Target, a Bacteroides lactoylglutathione lyase: MLENARFHHIGFAVNDIEKVKPEYVAGGYVVSETVIEPIQKVYVAYACREGFPTVELLQPLDETSPIVKILAKNGPTPYHICYAVDDIDEAMQELRARKFMPLAKPIPGHGLDDALMVFMFKKNVGLVQLAQIKE

Starting antibody Fv: VH: EVQLVESGGGLVQPGGSLRLSCAASGFTGSDYTIHWVRQAPGKGLEWVAYIIDDFNIKSYADSVKGRFTISADTSKNTAYLQMNSLRAEDTAVYYCARFGQYPDDDDQEDYWGQGTLVTVSS VL: DIQMTQSPSSLSASVGDRVTITCRASQSISDEVAWYQQKPGKAPKLLIYSTSSRASGVPSRFSGSRSGTDFTLTISSLQPEDFATYYCQQDFLTPFTFGQGTKVEIK

Predicted complex (target, then binder):
């Protein structure tokens, strides 16, 4: 399953990215500026540190955001792993064969330099995000 | 016993609104995915919408986008379909359904309500 | 959106006949096709999921198969209770579109 995929990031839902950034900076991360993902209805910033998993910080844009209910139920929490793949359509078909369900059609992720992305869900496994990023 | 019961159908004029309910009983757990499927008189099935409430994920057929809104109240095990700006072509029996196609279920079953009729007519 | 082109729209058959209904997807959808049976005045009932897996309680005379993007429902020996309308549905990607339906009538 996803034999050619590479780890990209851990998605971490938060209430306020700007309150969280200083903690990552104090931990030696370089944190990107916050950008808007209008289709996903979130603010996004990336916290990077060499030798550590990259963390994508996500804040609801408004009450329609997919992560509002995640935050209400759990508080701030990791909630997905993103894998970089060469061909998103092929990767979707592989996960579909494993009974992951796409939550929507693939769309450009503005926080991913407009790379195509899609969320795939499987009960008892959780969310996997695919991003089309060539090596 | 697992049951889905639709309610809220009726006669409405074009441009009007109705709210359909889908009450679920006998399901275990809090994970809750409900589909709406409609069937115009003498016609085939049309998928309308679904909700995955845990992720606030809602998806709609193009024919109803912008006019219909799906929602859920997990405390009541009930899904809703708010139908606005109704048109004659929205006349149909509306079914709610839960499909048991997801992964660890060796006994694949589907659950459907009996349908509620919506008639959009002058 | 993924189109499901179902054929035929209707057919006439006798008890004991072999019946074949086809659906063609407008793109690759893996094995994500379901088949439903609907009798007049009733909600649809799942027969086949994932192309070829029978749902609970479905008789073995119902089978499904795939060749590329062409999907087939076969009833090997039609029974009186099988006179109904049949629908395919893709459940690969939203919107989860149905075929137009095939009405199976007594000859």
């Amino acid at each position: 399953m996803l034999e050619n995929a590479r780890f990209h990031h851990i998605g971490f839902a938060v209430n306020d990215i700007e309150k969280v950034k200083p903690e990552y900076v104090a931990g030696g991360y370089v944190v990107s500026e916050t950008v808007i993902e209008p289709i996903q209805k979130v603010y996004v910033a990336y916290a990077c540190r060499e030798g550590f998993p990259t963390v994508e910080l996500l804040q609801p844009l408004d009450e329609t955001s997919p992560i509002v209910k995640i935050l209400a139920k759990n508080g701030p929490t990791p909630y997905h792993i993103c894998y970089a793949v060469d061909d998103i359509d092929e990767a979707m078909q592989e996960l579909r064969a494993r009974k992951f369900m796409p939550l929507a059609k693939p769309i450009p992720g503005h926080g991913l330099d407009d790379a195509l992305m899609v969320f795939m869900f499987k009960k008892n496994v959780g969310l996997v995000q695919l991003a089309q990023i060539k090596e | 016993e697992v049951q889905l019961v639709e309610s809220g159908g009726g006669l409405v004029q074009p441009g009007g609104s109705l709210r359909l309910s889908c009450a679920a009983s006998g399901f275990t757990g809090s994970d809750y995915t409900i589909h709406w499927v409609r069937q115009a008189p003498g016609k085939g099935l049309e998928w309308v919408a679904y909700i995955i409430d845990d992720f606030n994920i809602k998806s709609y057929a193009d024919s109803v986008k912008g006019r219909f809104t799906i929602s859920a109240d997990t405390s009541k095990n009930t899904a809703y379909l708010q139908m606005n700006s109704l048109r004659a072509e929205d006349t149909a029996v509306y079914y709610c359904a839960r499909f048991g196609q997801y992964p660890d279920d060796d006994d694949q079953e589907d659950y459907w309500g009996q349908g509620t009729l919506v008639t959009v007519s002058s | 959106d993924i189109q499901m082109t179902q054929s035929p729209s209707s057919l006439s058959a006798s008890v004991g006949d072999r019946v074949t209904i086809t659906c063609r997807a407008s793109q690759s959808i893996s094995d994500e096709v379901a088949w439903y049976q609907q009798k007049p005045g009733k909600a649809p009932k799942l027969l086949i999921y994932s192309t070829s897996s029978r749902a609970s309680g479905v008789p073995s005379r119902f089978s499904g198969s795939r060749s590329g993007t062409d999907f087939t429902l076969t009833i090997s020996s039609l029974q009186p209770e099988d006179f109904a309308t049949y629908y395919c549905q893709q459940d690969f990607l939203t919107p989860f579109t149905f075929g137009q339906g095939t009405k199976v009538e007594i000859k």

Binder residues are marked HC (heavy chain) or LC (light chain) and numbered sequentially along each chain, while unmarked residues belong to the target. The site has a hydrophobic patch, including I70, M101, L103, F121 and L127, bordered by the basic residues K69, R96, K99, K105, K122 and K123. Initially, HC loops cover the patch and LC loops reach R96, K99 and K105. All structures and binding effects here are computed predictions, not measurements.

## Step 1: LC D91Y

Checked in silico, LC D91Y looks like a wash. The aspartate in CDR-L3 hydrogen-bonds to R96 through its backbone, whereas the tyrosine only grazes M101. The LC E32 salt bridge to K99 and contacts with Q93 also go, at no apparent cost. The starting design remains the current lead.

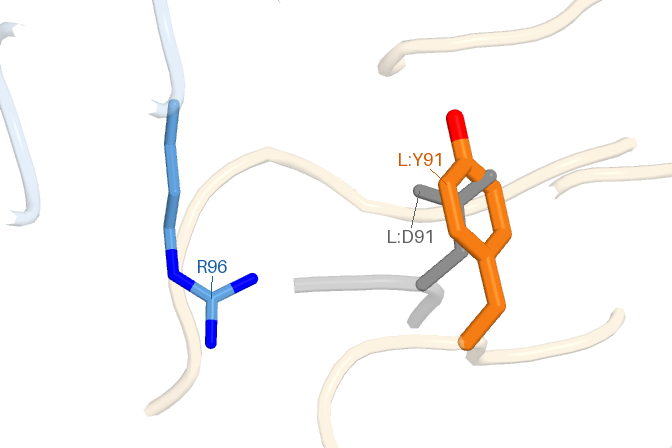
LC D91Y near R96, with the old side chain gray, the new one orange and target residues blue. These views use one predicted model apiece and draw its polar contacts as dashes; the discussion ignores those that don't recur across predictions.

## Step 2: HC N56W

As long as HC N56W is included, the binder is predicted to underperform the current lead. The CDR-H2 asparagine hydrogen-bonds to the backbone of T64 and S65. Tryptophan yields no reliable pose, perhaps because it is too bulky to sit against that loop, and is dropped.

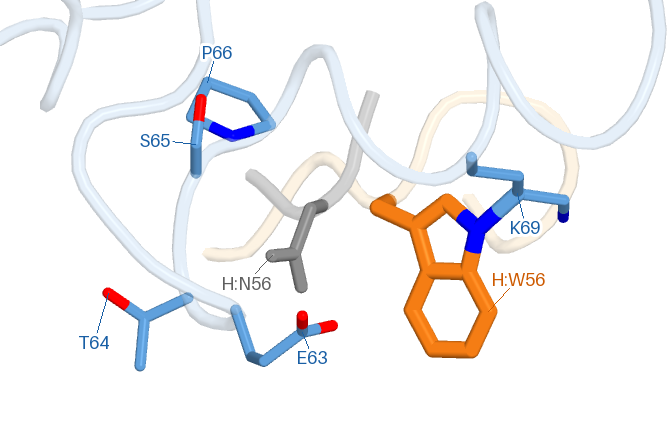
HC N56W beside E63, T64, S65, P66 and K69.

## Step 3: HC Y102F

With the current lead as the baseline, HC Y102F leaves predicted affinity about level. The CDR-H3 ring still rests on M101 and now meets F121 too, so the hydroxyl seems dispensable. The lead keeps its tyrosine.

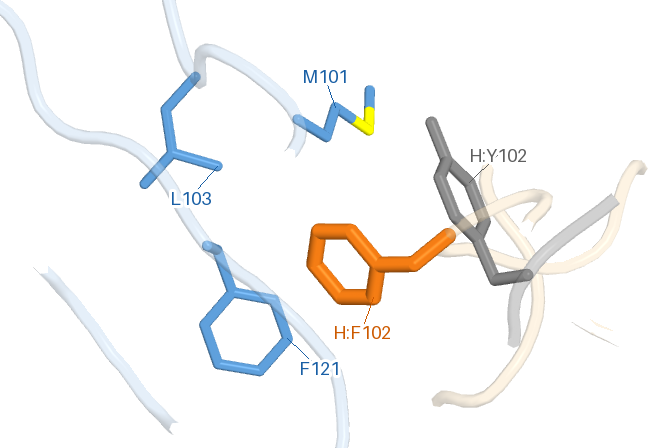
HC Y102F near M101, L103 and F121, with the old binder laid onto the new pose.

## Step 4: HC I57V and Q101F

Tested in silico, HC I57V with HC Q101F looks like an upgrade. Valine preserves the CDR-H2 contact with L103. In CDR-H3, a glutamine with no steady partner becomes a ring lying against F121, which HC Y102 now also reaches. Better coverage of the hydrophobic patch may explain the gain, though neither mutation is tested alone. Both enter the current lead.

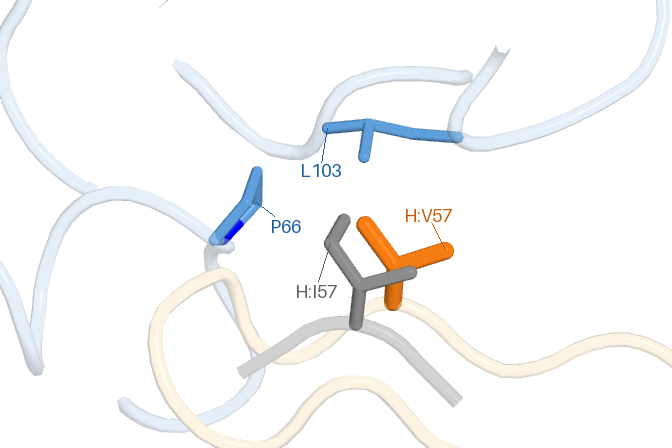
HC I57V near P66 and L103.

## Step 5: LC L93V and T94I

With LC L93V and LC T94I included, the binder is expected to track the current lead closely. In CDR-L3, the valine keeps K105 and trades P102 for M92, while the isoleucine meets A104 where threonine only brushed K105. LC D91 gains a salt bridge to R96, but LC D31 loses one to K99 and HC F101 leaves F121. These changes may cancel, and the pair is set aside.

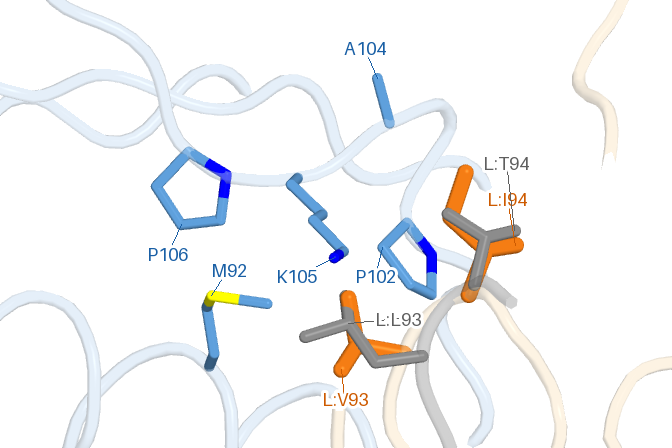
LC L93V and T94I among M92, P102, A104, K105 and P106.

## Step 6: HC D53E, F55L and P103G

Against the current lead, HC D53E, F55L and P103G together lower predicted affinity. In CDR-H2, glutamate keeps the K69 salt bridge and leucine keeps L103, F121 and L127. Glycine, replacing a proline with no steady contact, skims K99 and K123. HC F101 and Y102 both leave F121, possibly because CDR-H3 is more flexible. None is kept.

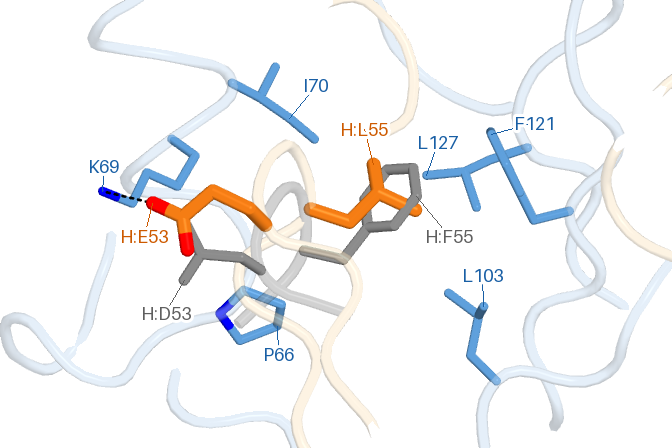
HC F55L and D53E near K69, I70, L103, F121 and L127.

## Step 7: HC F55L

Modelled alone, HC F55L looks like an even trade. Leucine loses L127 but still covers L103 and F121, so a smaller hydrophobic side chain seems adequate. The previous drop therefore probably involves the other mutations or their combination. The lead is unchanged.

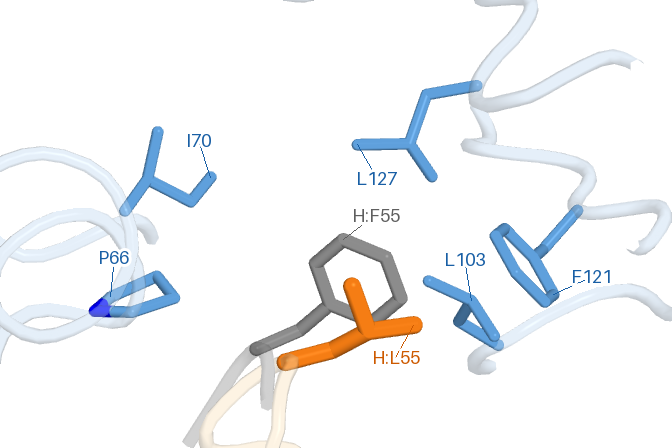
HC F55L near I70, L103, F121 and L127.

## Step 8: HC Y50V and LC E32D

Carrying HC Y50V and LC E32D, the binder is predicted to keep pace with the current lead. Valine gives up the CDR-H2 tyrosine's contact with M101 and its hydrogen bond to the L103 backbone. The shorter CDR-L1 acid bridges to R96 but no longer to K99. New contacts, HC I52 with M101 and LC D91 with R96, may compensate. Neither mutation is adopted.

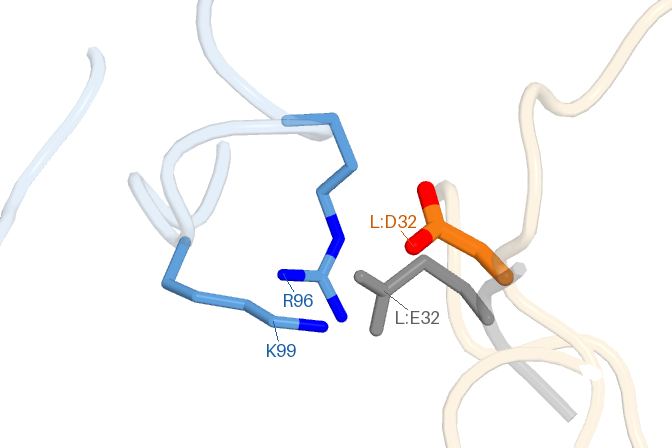
LC E32D beside R96 and K99.

## Step 9: LC E32N

Relative to the current lead, LC E32N keeps computed affinity near baseline. The salt bridges to R96 and K99 give way to a hydrogen bond with R96, and packing there persists. LC D91 picks up a salt bridge to R96, which may make the lost charge affordable. Glutamate stays.

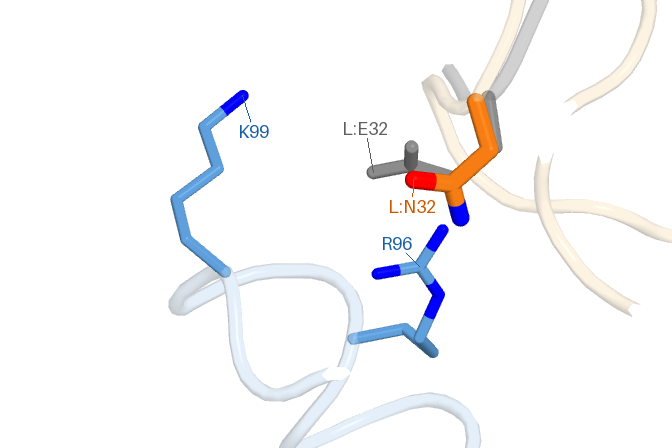
LC E32N beside R96 and K99.

## Step 10: HC Y102D and LC F92I

Checked in silico, HC Y102D with LC F92I looks like a downgrade. Aspartate holds none of the tyrosine's contacts with M101, F121 and K122, and its charge may suit that largely nonpolar surface poorly. In CDR-L3, phenylalanine lies against Q93 and R96 and makes a backbone hydrogen bond to R96, whereas isoleucine just brushes R96 and P102. Either mutation could be responsible, and both are discarded.

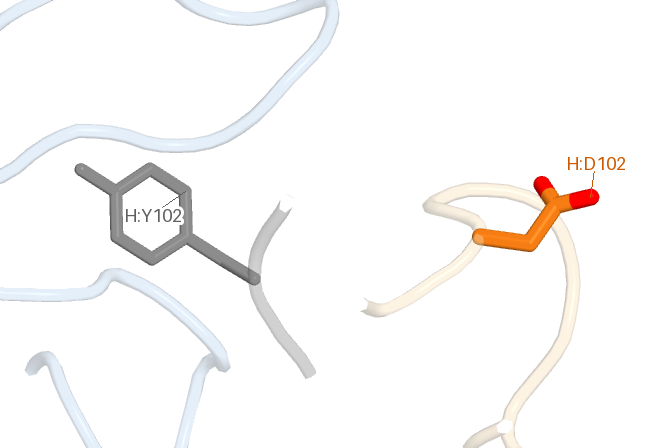
HC Y102D, with the old binder laid onto the new pose and no target residue close enough to draw.

## Step 11: HC D54H, LC S30T and LC F92S

With HC D54H, LC S30T and LC F92S included, the binder is predicted to fall far behind the current lead. No dependable pose emerges. HC D54 and LC S30 only skirt the target in the lead, so losing the LC F92 ring against R96 is a plausible, unproven cause. The lead stands.

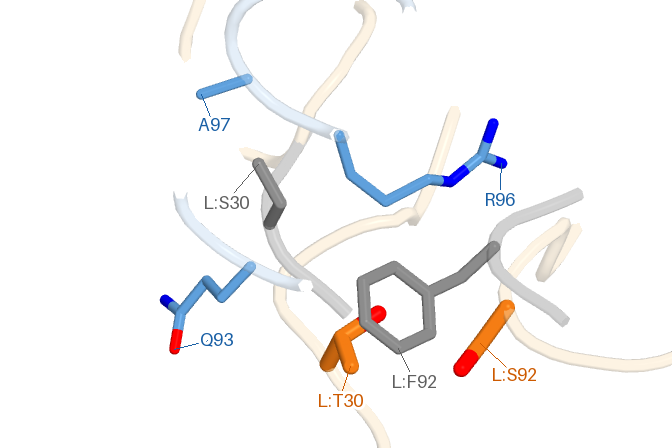
LC F92S and S30T near Q93, R96 and A97.

## Step 12: HC F55M, LC S50D and LC F92E

Taking the current lead as the baseline, HC F55M, LC S50D and LC F92E sharply lower predicted affinity, and the pose is unresolved. The replaced residues had provided packing on the hydrophobic patch, a CDR-L2 hydrogen bond to K99, and packing on Q93 and R96, respectively. Adding acids to face a basic rim is evidently no guarantee. Suspicion again falls on losing LC F92, though it is never changed alone. All are rejected.

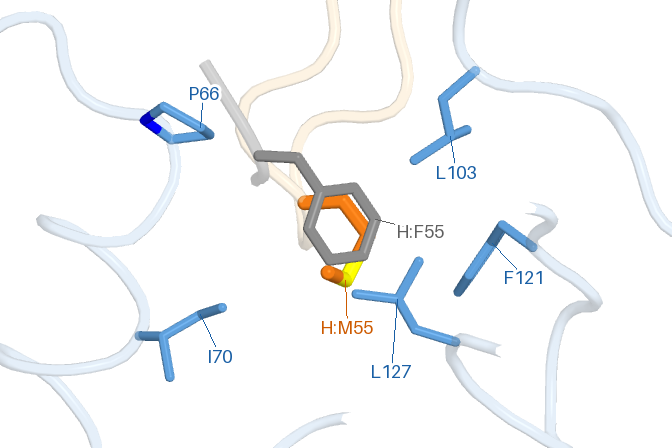
HC F55M near I70, L103, F121 and L127.

## Step 13: HC D54E, HC Y102G and LC D91Y

In silico, HC D54E, HC Y102G and LC D91Y together look like an upgrade. Glutamate grazes P66, K69 and I70 as aspartate did. Glycine surrenders the ring's contacts with M101, F121 and K122, and LC Y91 only brushes R96. The pose shifts, HC F101 leaves F121, and the LC D1 salt bridge to K105 breaks. These contacts do not explain the gain, though glycine might let CDR-H3 settle differently. All three join the current lead.

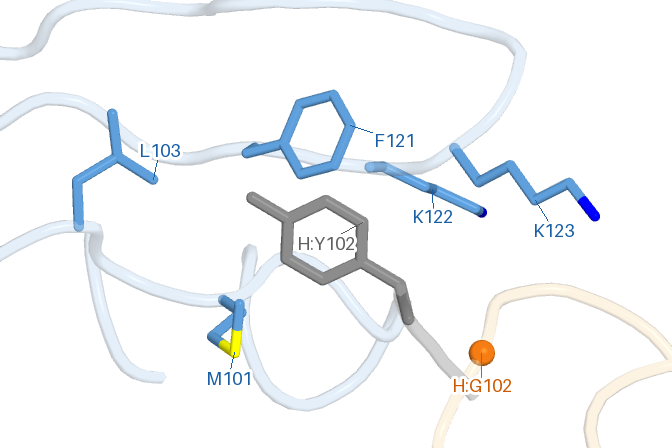
HC Y102G near M101, F121, K122 and K123.

## Step 14: HC I52Y and F55Y

As long as HC I52Y and F55Y are present, the binder is expected to trail the current lead. HC position 52 trades M101 for F121, while HC position 55 keeps I70 and L127 but loses L103 and F121. Extra bulk and hydroxyl groups may fit this hydrophobic surface badly, outweighing a new HC D104 salt bridge to K123. The pair is dropped.

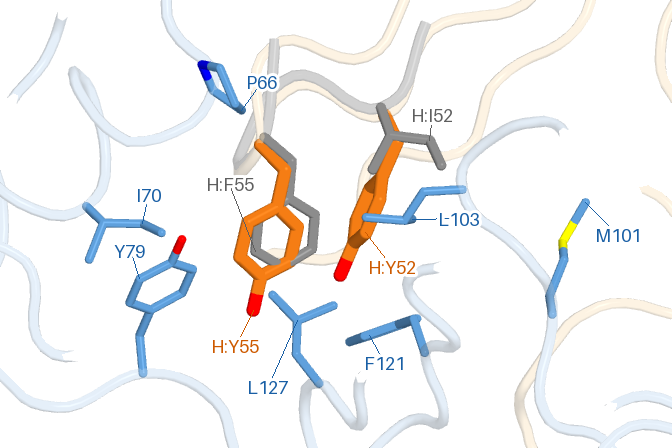
HC F55Y and I52Y near I70, M101, L103, F121 and L127.

## Step 15: LC L93V

Compared with the current lead, LC L93V raises predicted affinity. Leucine only skims R96 and K105 in this pose, whereas valine settles against K105. LC F96 also reaches M101, although LC S50 loses its hydrogen bond to K99. The compact side chain may seat CDR-L3 better. Since it was neutral alongside LC T94I on an earlier lead, the benefit appears to depend on context. It is carried forward.

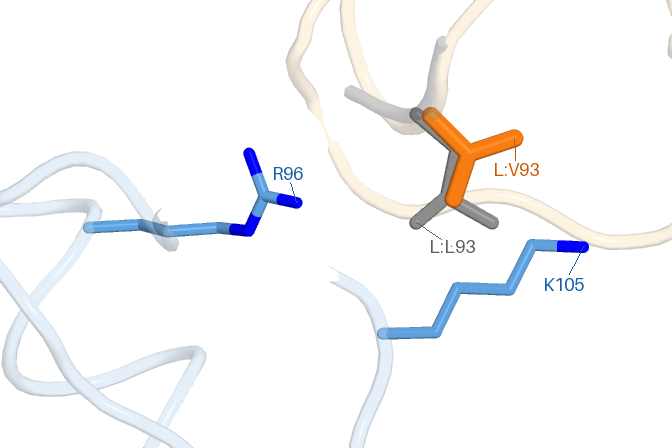
LC L93V near R96 and K105.

## Step 16: HC Y50T

Checked in silico, HC Y50T looks like a downgrade. Threonine loses the tyrosine's contact with M101, and the pose shifts. CDR-H2 gains hydrogen bonds, but HC D53 no longer packs against K69, nor HC F55 against I70. Valine was tolerated here when HC I52 took over M101, so the cost may reflect the lack of such compensation. Tyrosine stays.

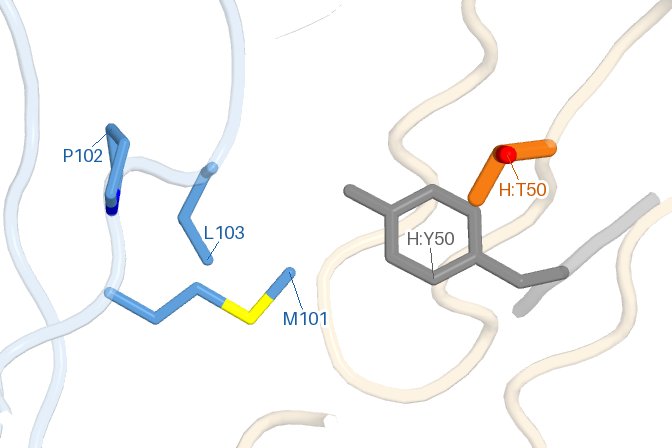
HC Y50T near M101, P102 and L103.

## The resulting design

The best design comes from step 15: VH: EVQLVESGGGLVQPGGSLRLSCAASGFTGSDYTIHWVRQAPGKGLEWVAYIIDEFNVKSYADSVKGRFTISADTSKNTAYLQMNSLRAEDTAVYYCARFGFGPDDDDQEDYWGQGTLVTVSS VL: DIQMTQSPSSLSASVGDRVTITCRASQSISDEVAWYQQKPGKAPKLLIYSTSSRASGVPSRFSGSRSGTDFTLTISSLQPEDFATYYCQQYFVTPFTFGQGTKVEIK

It carries HC D54E, I57V, Q101F and Y102G, plus LC D91Y and L93V. It is predicted to bind far better than the start, with moderate confidence in the modelled interface.

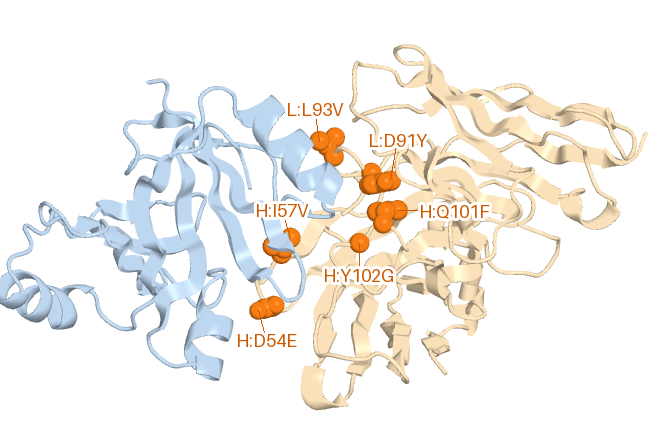
The final complex, with the target pale blue, the binder pale orange and mutated side chains as orange spheres.

## What this target wants

The predictions favor nonpolar coverage of the central patch. HC F55 spans I70, L103, F121 and L127, with leucine tolerated on an earlier lead. HC V57 meets L103, HC Y50 and LC F96 cover M101, and HC P103 rests on M101 and F121. HC position 102 needs no ring in the final context.

At the rim, the favored design has an aromatic LC F92 against R96, a compact LC V93 against K105, and a small polar HC N56 at the S65 backbone. Acidic HC D53, D104 and D105 pair with K69, K123 and K122, respectively, while the charge at LC position 32 appears negotiable.

The predictions argue against tryptophan at HC 56, threonine at HC 50, and paired tyrosines at HC 52 and 55. Replacing LC F92 also looks risky, since every combination that does so fares worse.